# A nanobody against a YbjN domain-containing protein

The starting design is a nanobody (VHH) that lies across the β-strands of its target, a YbjN domain-containing protein from Micromonosporaceae. All structures and changes in binding described here are predicted, not measured.

Target sequence: MAPLSVQGITTALDDRGDRYYVDEDGTVGGQWGKGMLTFDRMGEQGEILHVRVVAQRRLPADRLMEAYAFCNAWNHDKLLPKAYVHDTGQGDLILAGDITTDLEHGVAAPQLGVLLHAAIVTSAQFADEVADLP

Starting design: QVQLVESGGGLVQAGGSLRLSCAASRSIRIFTRIGWYRQAPGKQRELVADITVFGFINYADSVKGRFTIARDNAKNTAYLQMNSLKPEDTAVYYCNALRISKGIYELWGQGTQVTVSS

The two are predicted to dock like this:
């Protein structure tokens, strides 16, 4: 068991053979399917794994009720990620999802690998379904 | 606090070229996507081109083959090379950057005018 770290995340992605970047703030990110994902450490001790997906496809603001209905159905039927609509205020809607995991007692590398795998698979599915909307 | 500053707009004859620059005050690698939108008078703003931090590029159909987006991480700058310009490319061009870590937010530049005369 080790504290959640950027290196723990990047090692897990390396083991999967995935491409990723690390920015100057320690965020790890990449693209899977039609989704852009980030992996952050949050909390006062960096103990919270936070995964966010943003679908590459945006919807026009006049489809807001459809976007809400999609996210509601997703949250009703799926365990991950927690889906929501971000209204840019500029005529576009961003459909996004979050997964938040408290790792205050640390995490073993295999367990982190399972967490990242589940996050990636479910988040990519979310973004791909957004891409396939009519 | 990150700022985006466009430059390189101006007046050019049809068939000419311009290169737009978008300089960021911090590393452009913190943005999951950076790109260019344009808005002509009386029209809705439209995406012209974008590039992800991984180099995946998308172009509007109307500019494919004529415009090229690129990024220079060392200079924290994104570029839009616009070739074979047409009068219908006349618009204000805006740099846009999307960051999705630690919140979802967009940044917009102030815009730079591109005018293509016939």
């Amino acid at each position: 068991m080790a504290p959640l770290s950027v290196q723990g995340i990047t090692t897990a992605l390396d083991d999967r053979g995935d491409r990723y970047y690390v920015d100057e703030d320690g965020t790890v990110g990449g693209q899977w399917g039609k989704g852009m994902l980030t992996f952050d450490r949050m909390g006062e001790q960096g103990e919270i794994l936070h995964v966010r997906v943003v679908a590459q496809r945006r919807l026009p603001a006049d489809r807001l009720m459809e976007a809400y209905a999609f996210c509601n159905a997703w949250n009703h039927d799926k365990l991950l990620p927690k889906a929501y609509v971000h209204d840019t205020g500029q005529g576009d809607l961003i459909l996004a999802g979050d997964i938040t995991t408290d790792l205050e007692h640390g995490v073993a590398a295999p367990q982190l690998g399972v967490l990242l795998h589940a996050a990636i698979v479910t988040s990519a599915q979310f973004a791909d379904e957004v891409a396939d909307l009519p | 606090q990150v700022q985006l500053v466009e430059s390189g707009g101006g007046l050019v004859q049809a068939g000419g070229s311009l290169r737009l620059s978008c300089a960021a005050s911090r590393s452009i690698r913190i943005f999951t996507r950076i790109g260019w939108y344009r808005q002509a008078p009386g029209k809705q703003r439209e995406l012209v081109a974008d590039i992800t931090v991984f180099g995946f590029i998308n172009y509007a159909d109307s500019v494919k083959g004529r415009f090229t987006i690129a990024r220079d991480n060392a200079k924290n700058t994104a570029y839009l090379q616009m070739n074979s310009l047409k009068p219908e490319d006349t618009a204000v061009y805006y740099c846009n950057a999307l960051r999705i870590s630690k919140g979802i937010y967009e940044l917009w530049g102030q815009g730079t005018q591109v005018t293509v005369s016939s």

Numbering runs sequentially along each chain and follows no antibody scheme. Residues belong to the binder unless marked as the target's.

CDR3 covers the strands, with I100 against target M36, T38 and V54, and with salt bridges from K102 to target D40 and from E106 to target R58. CDR1 faces an acidic loop at target E24 and D25, while CDR2 rests around target Y21 and Q31. Each mutation is made in the working design, meaning the best one so far.

## CDR3 on the strands

I104V is predicted to be unfavorable for binding, and I104 stays. The isoleucine nestles among target R52, Y84, H86 and I94. Valine, one carbon shorter, keeps the other contacts but no longer reaches target Y84. This patch probably needs the longer hydrophobic side chain to fill it.

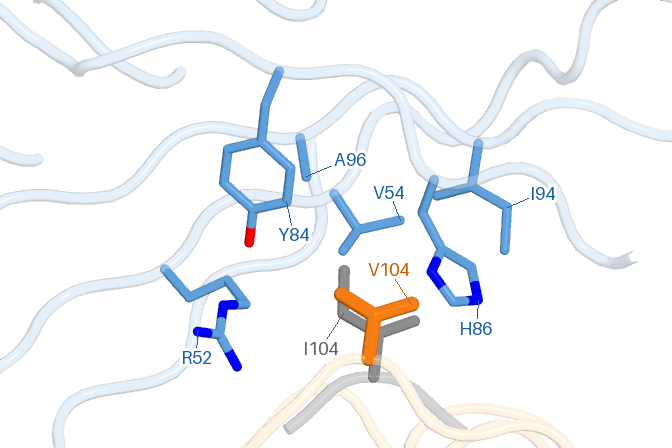
I104V beside target R52, Y84, H86 and I94, with the old side chain in gray, the new one in orange and target residues in blue. Throughout, dashed lines are the polar contacts of just the one model drawn; the description keeps to bonds found in a majority of the models.

Taken on its own, S101G appears binding-neutral in the model and is not adopted. Serine rests against target T27 and T38, whereas glycine gives up those contacts and makes a backbone hydrogen bond to target R52. Other polar contacts shift too, including a new salt bridge from R99 to target D23, so gains and losses may cancel.

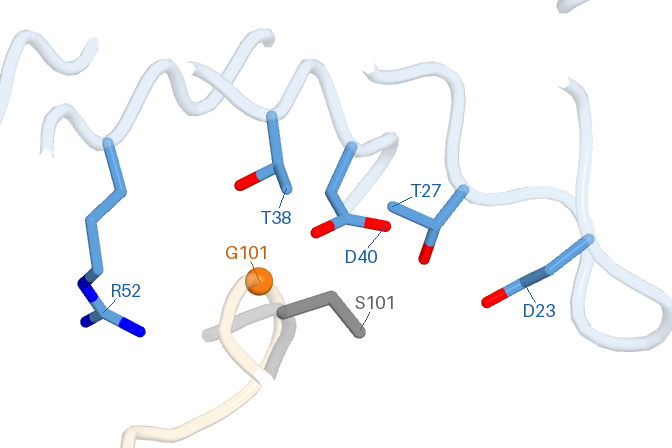
S101G near target T27, T38 and R52.

## CDR1 and the acidic loop

The modelled interface after I30R is plausibly as stable as before, so the working design is unchanged. Isoleucine lies against target D23 and E24, and arginine forms salt bridges with target E24 and D25. However, R26 loses its bridges to those same acids, which suggests that one arginine merely takes over from another.

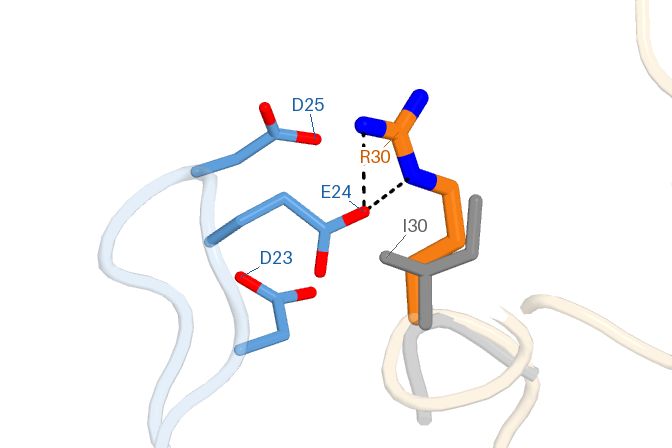
I30R facing target D23, E24 and D25.

## Around target R58

E106D is predicted to be favorable, and it enters the working design. Aspartate keeps the salt bridge to target R58 and, despite being shorter, adds contact with target T88 and I94. Elsewhere, N96 gains a hydrogen bond to target R58, and framework R45 gains a salt bridge to target D92. The shorter acid may let this side of the nanobody settle closer, which apparently outweighs the loss of polar contacts from R26 and R29 in CDR1.

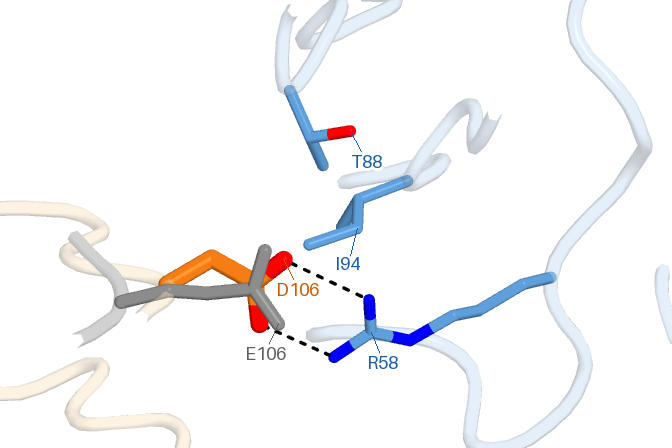
E106D with target R58, T88 and I94.

By itself, R33Y appears to disfavor predicted binding and is set aside. R33 touches target M36 and sits close to the like charge of target R58. Tyrosine keeps that packing and removes the apparent repulsion, so the contacts do not explain the result.

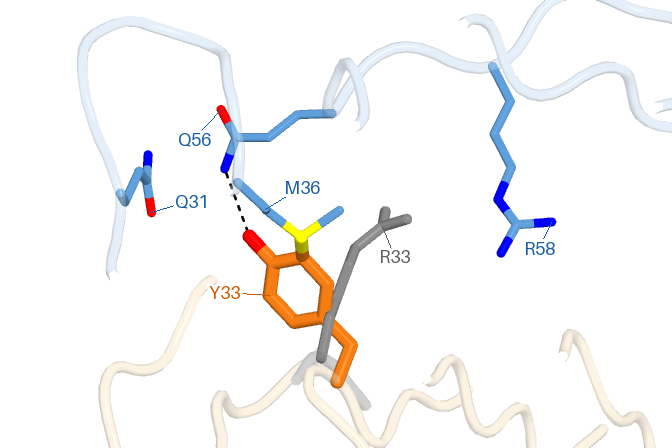
R33Y among target Q31, M36, Q56 and R58.

After N96Y, the computed interface is plausibly far less stable, and N96 is retained. Asparagine hydrogen-bonds to target R58, while tyrosine only leans against it. D106 also loses its salt bridge to that arginine, and R45 lets go of target Q90 and D92. The ring probably crowds this polar network, and the return of the R26 bridges to the target's acidic loop does not compensate.

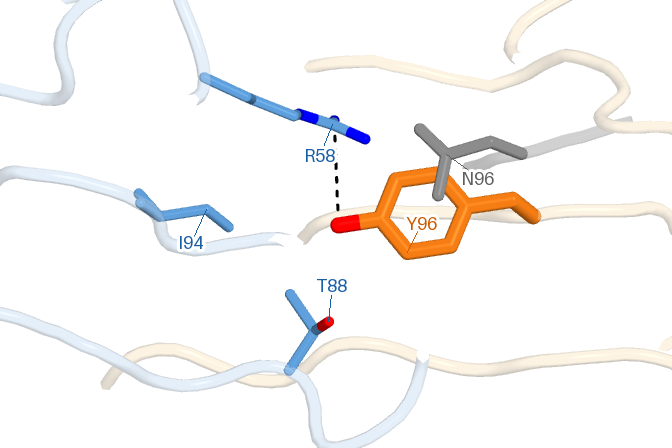
N96Y next to target R58, T88 and I94.

The prediction for L98W is strongly unfavorable, so leucine stays. L98 only grazes target M36, V54, R58 and I94, and tryptophan makes fuller contact with all but the methionine. Yet R45 again loses target Q90 and D92, and I104 loses target Y84. What looks like spare room may be too small for an indole ring to occupy without displacing its neighbors.

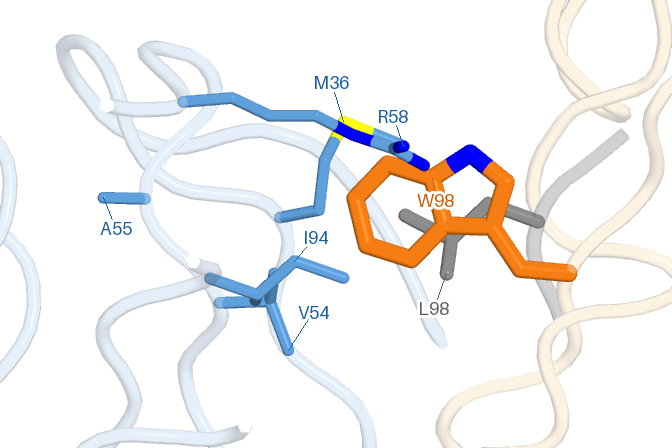
L98W with target M36, V54, R58 and I94.

## CDR3 along target R52 and V54

Taken alone, G103P appears to weaken modelled binding and is not kept. The glycine backbone hydrogen-bonds to target R52, but proline loses that bond and hardly meets the residue. Proline has no amide hydrogen and restricts backbone geometry, and either property could account for the loss. I104 also slips off target Y84.

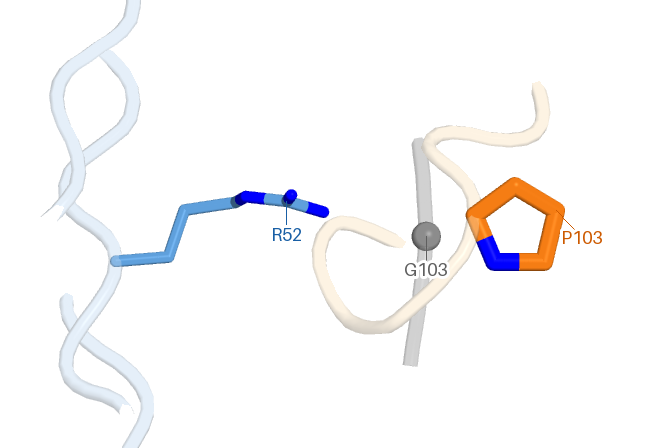
G103P beside target R52.

With I100D, the predicted interface is plausibly much less stable, and I100 remains. Isoleucine covers target M36, T38 and V54. Aspartate preserves the backbone hydrogen bond to target R52 but packs only against target V54, and G103 loses its own bond to target R52. Placing a charge on this largely nonpolar surface probably means shedding water with no salt bridge in return.

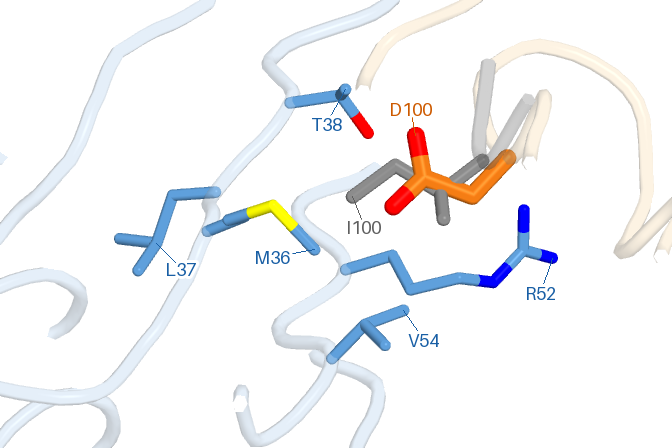
I100D over target M36, T38, R52 and V54.

L98F is computed to be strongly unfavorable and is dropped. Phenylalanine presses on target V54 and I94, which leucine only brushes. Meanwhile N96 loses its hydrogen bond to target R58, and R45 loses target Q90 and D92. Both aromatic replacements at position 98 break the same R45 contacts, supporting the inference that bulk here disturbs the nearby polar network.

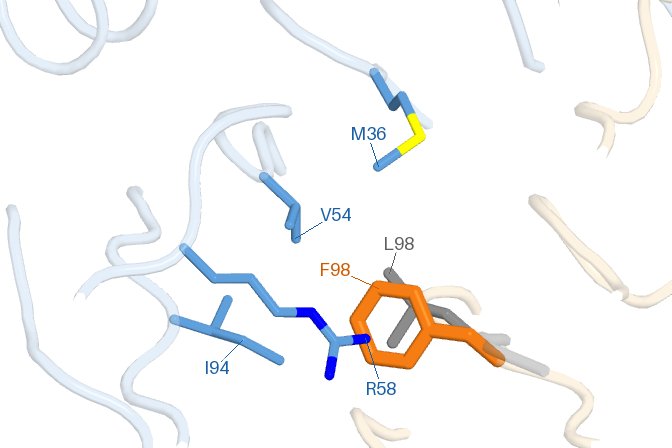
L98F among target M36, V54, R58 and I94.

On its own, K102S appears to disfavor binding in the prediction, so K102 stays. Lysine forms a salt bridge with target D40. Serine loses it and makes a backbone hydrogen bond to target R52, while the neighboring bond to that arginine moves from I100 to S101. The cost could come from lost charge, lost length or the rearranged loop, and this design cannot separate them.

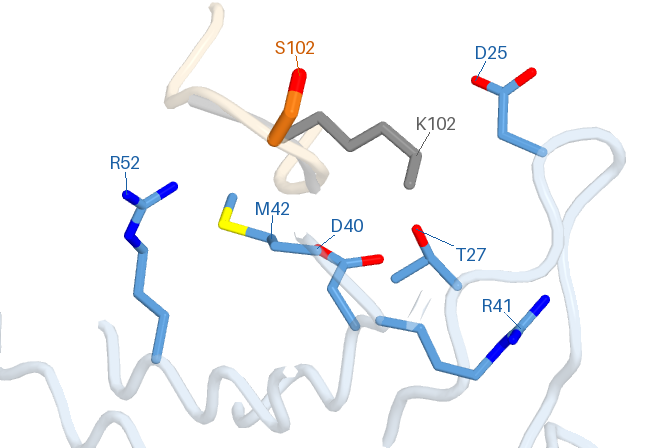
K102S near target D40, M42 and R52.

The modelled interface after S101A is plausibly just as stable, and serine is retained. Alanine touches target T27 as serine does in the working design. Together with the glycine result, this suggests that the hydroxyl contributes little.

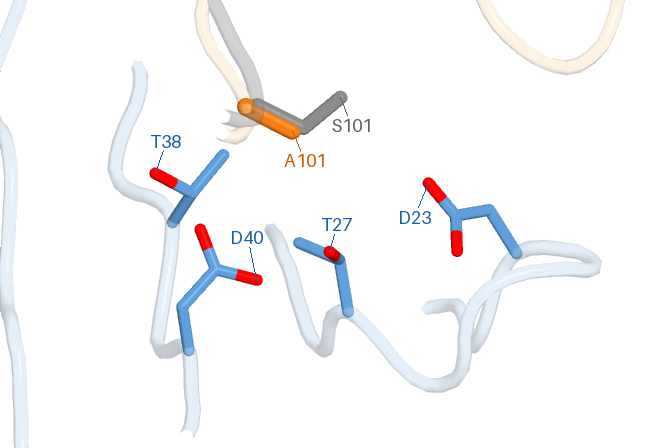
S101A with target T27, T38 and D40.

## CDR2 and target Y21

F54L is predicted to be favorable, and it joins E106D in the working design. Phenylalanine contacts target Y21, G29, G30 and Q31. Leucine lies along target R19, Y20 and Y21 instead, keeping the backbone hydrogen bond to target R19. T52 now packs against target Q31 and hydrogen-bonds to it, and R33 gains a hydrogen bond to the backbone of target Q56. The smaller hydrophobic side chain may help by letting these other residues reach their partners.

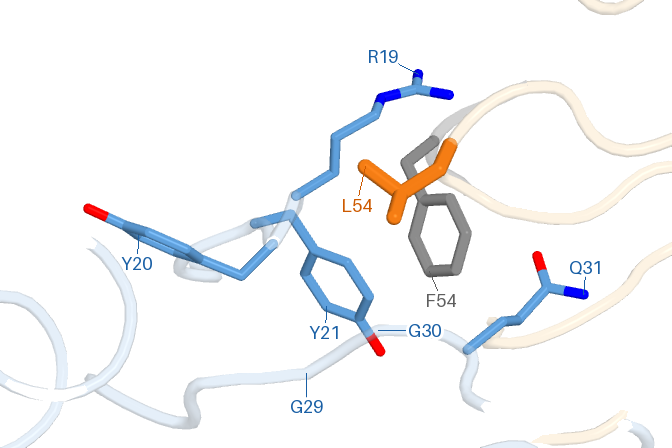
F54L beside target R19, Y20, Y21 and Q31.

## CDR3 at target R58 and D40

Considered alone, L98D appears to reduce predicted binding and is not carried forward. Aspartate replaces the light contacts of leucine with a salt bridge to target R58. That bridge may not repay the cost of putting a charge near target M36, V54 and I94. With the aromatic results, this points to a position suited to a nonpolar side chain of moderate size.

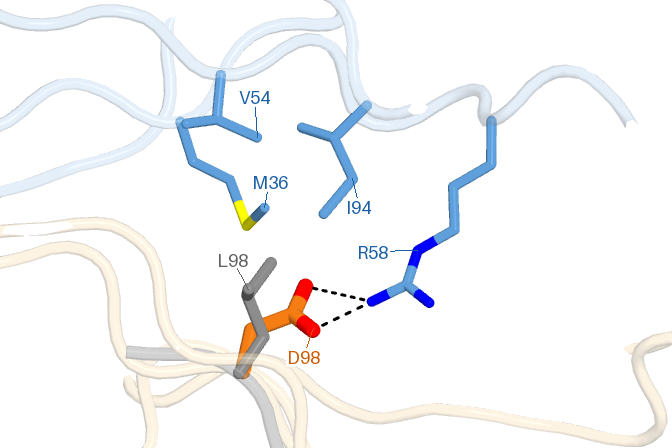
L98D facing target M36, V54, R58 and I94.

Following D106W, the computed interface is plausibly less stable, so D106 stays. Tryptophan lies against target R58 and T88 and removes a like-charge approach to target D92, but it cannot form the salt bridge to target R58. R45 also loses target Q90 and D92, and R33 loses target Q56. A compact acid seems to fit this network better than either a longer acid or a large ring.

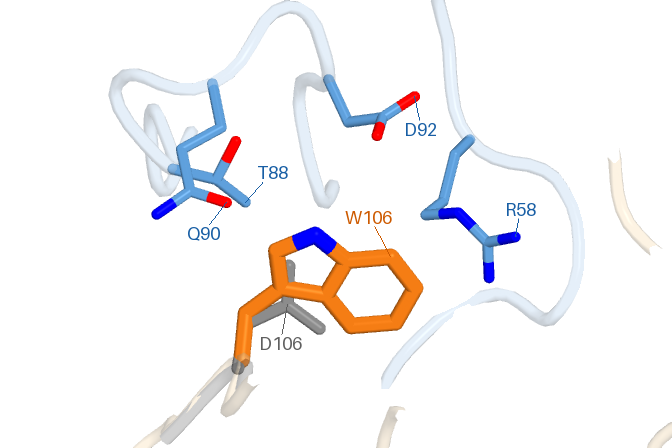
D106W with target R58, T88, Q90 and D92.

K102L has essentially no predicted effect, and the working design keeps lysine. Leucine gives up the salt bridge to target D40 but packs against that residue and preserves the backbone hydrogen bond to it. Since serine fares worse and leucine does not, a side chain large enough to stay in contact may matter more here than positive charge.

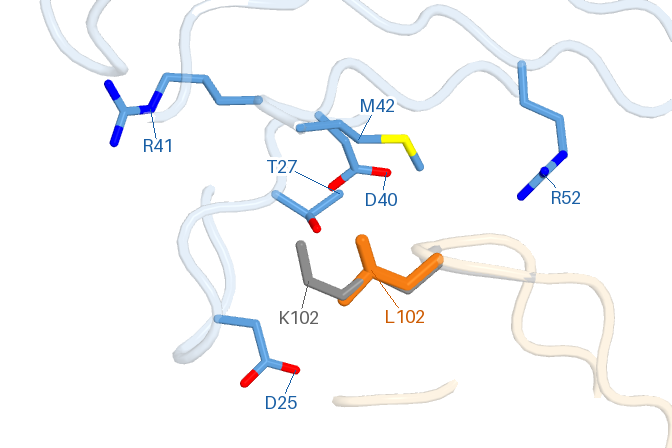
K102L near target D40, M42 and R52.

## What the target wants from a binder

The best design overall is E106D+F54L, which is predicted to bind far better than the starting design and has a confidently modelled interface.

Final design: QVQLVESGGGLVQAGGSLRLSCAASRSIRIFTRIGWYRQAPGKQRELVADITVLGFINYADSVKGRFTIARDNAKNTAYLQMNSLKPEDTAVYYCNALRISKGIYDLWGQGTQVTVSS

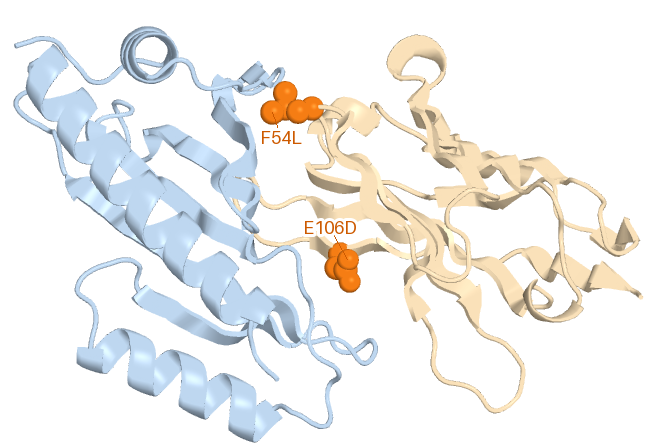
The whole final complex, with the target in pale blue, the binder in pale orange and the side chains of E106D+F54L as orange spheres.

The predictions favor a CDR3 that lays hydrophobic side chains on the target's strands: I100 over target M36, T38 and V54, and I104 reaching target Y84 and H86. Between them, glycine at 103 supports a backbone hydrogen bond to target R52, and position 102 accepts lysine or leucine against target D40.

Around target R58, they favor compact residues, with aspartate at 106, asparagine at 96 and leucine at 98, leaving framework R45 able to reach target Q90 and D92. Arginine is preferred to tyrosine at 33 despite the nearby positive charge. In CDR2, leucine at 54 suits the stretch from target R19 to Y21. Positions 30 and 101 tolerate the substitutions tried.

The predictions disfavor aromatic bulk at 96, 98 or 106, aspartate at 98 or 100, proline at 103, and trimming to serine at 102 or valine at 104. A new contact at the mutated position is worth little in these models if it costs the contacts around it.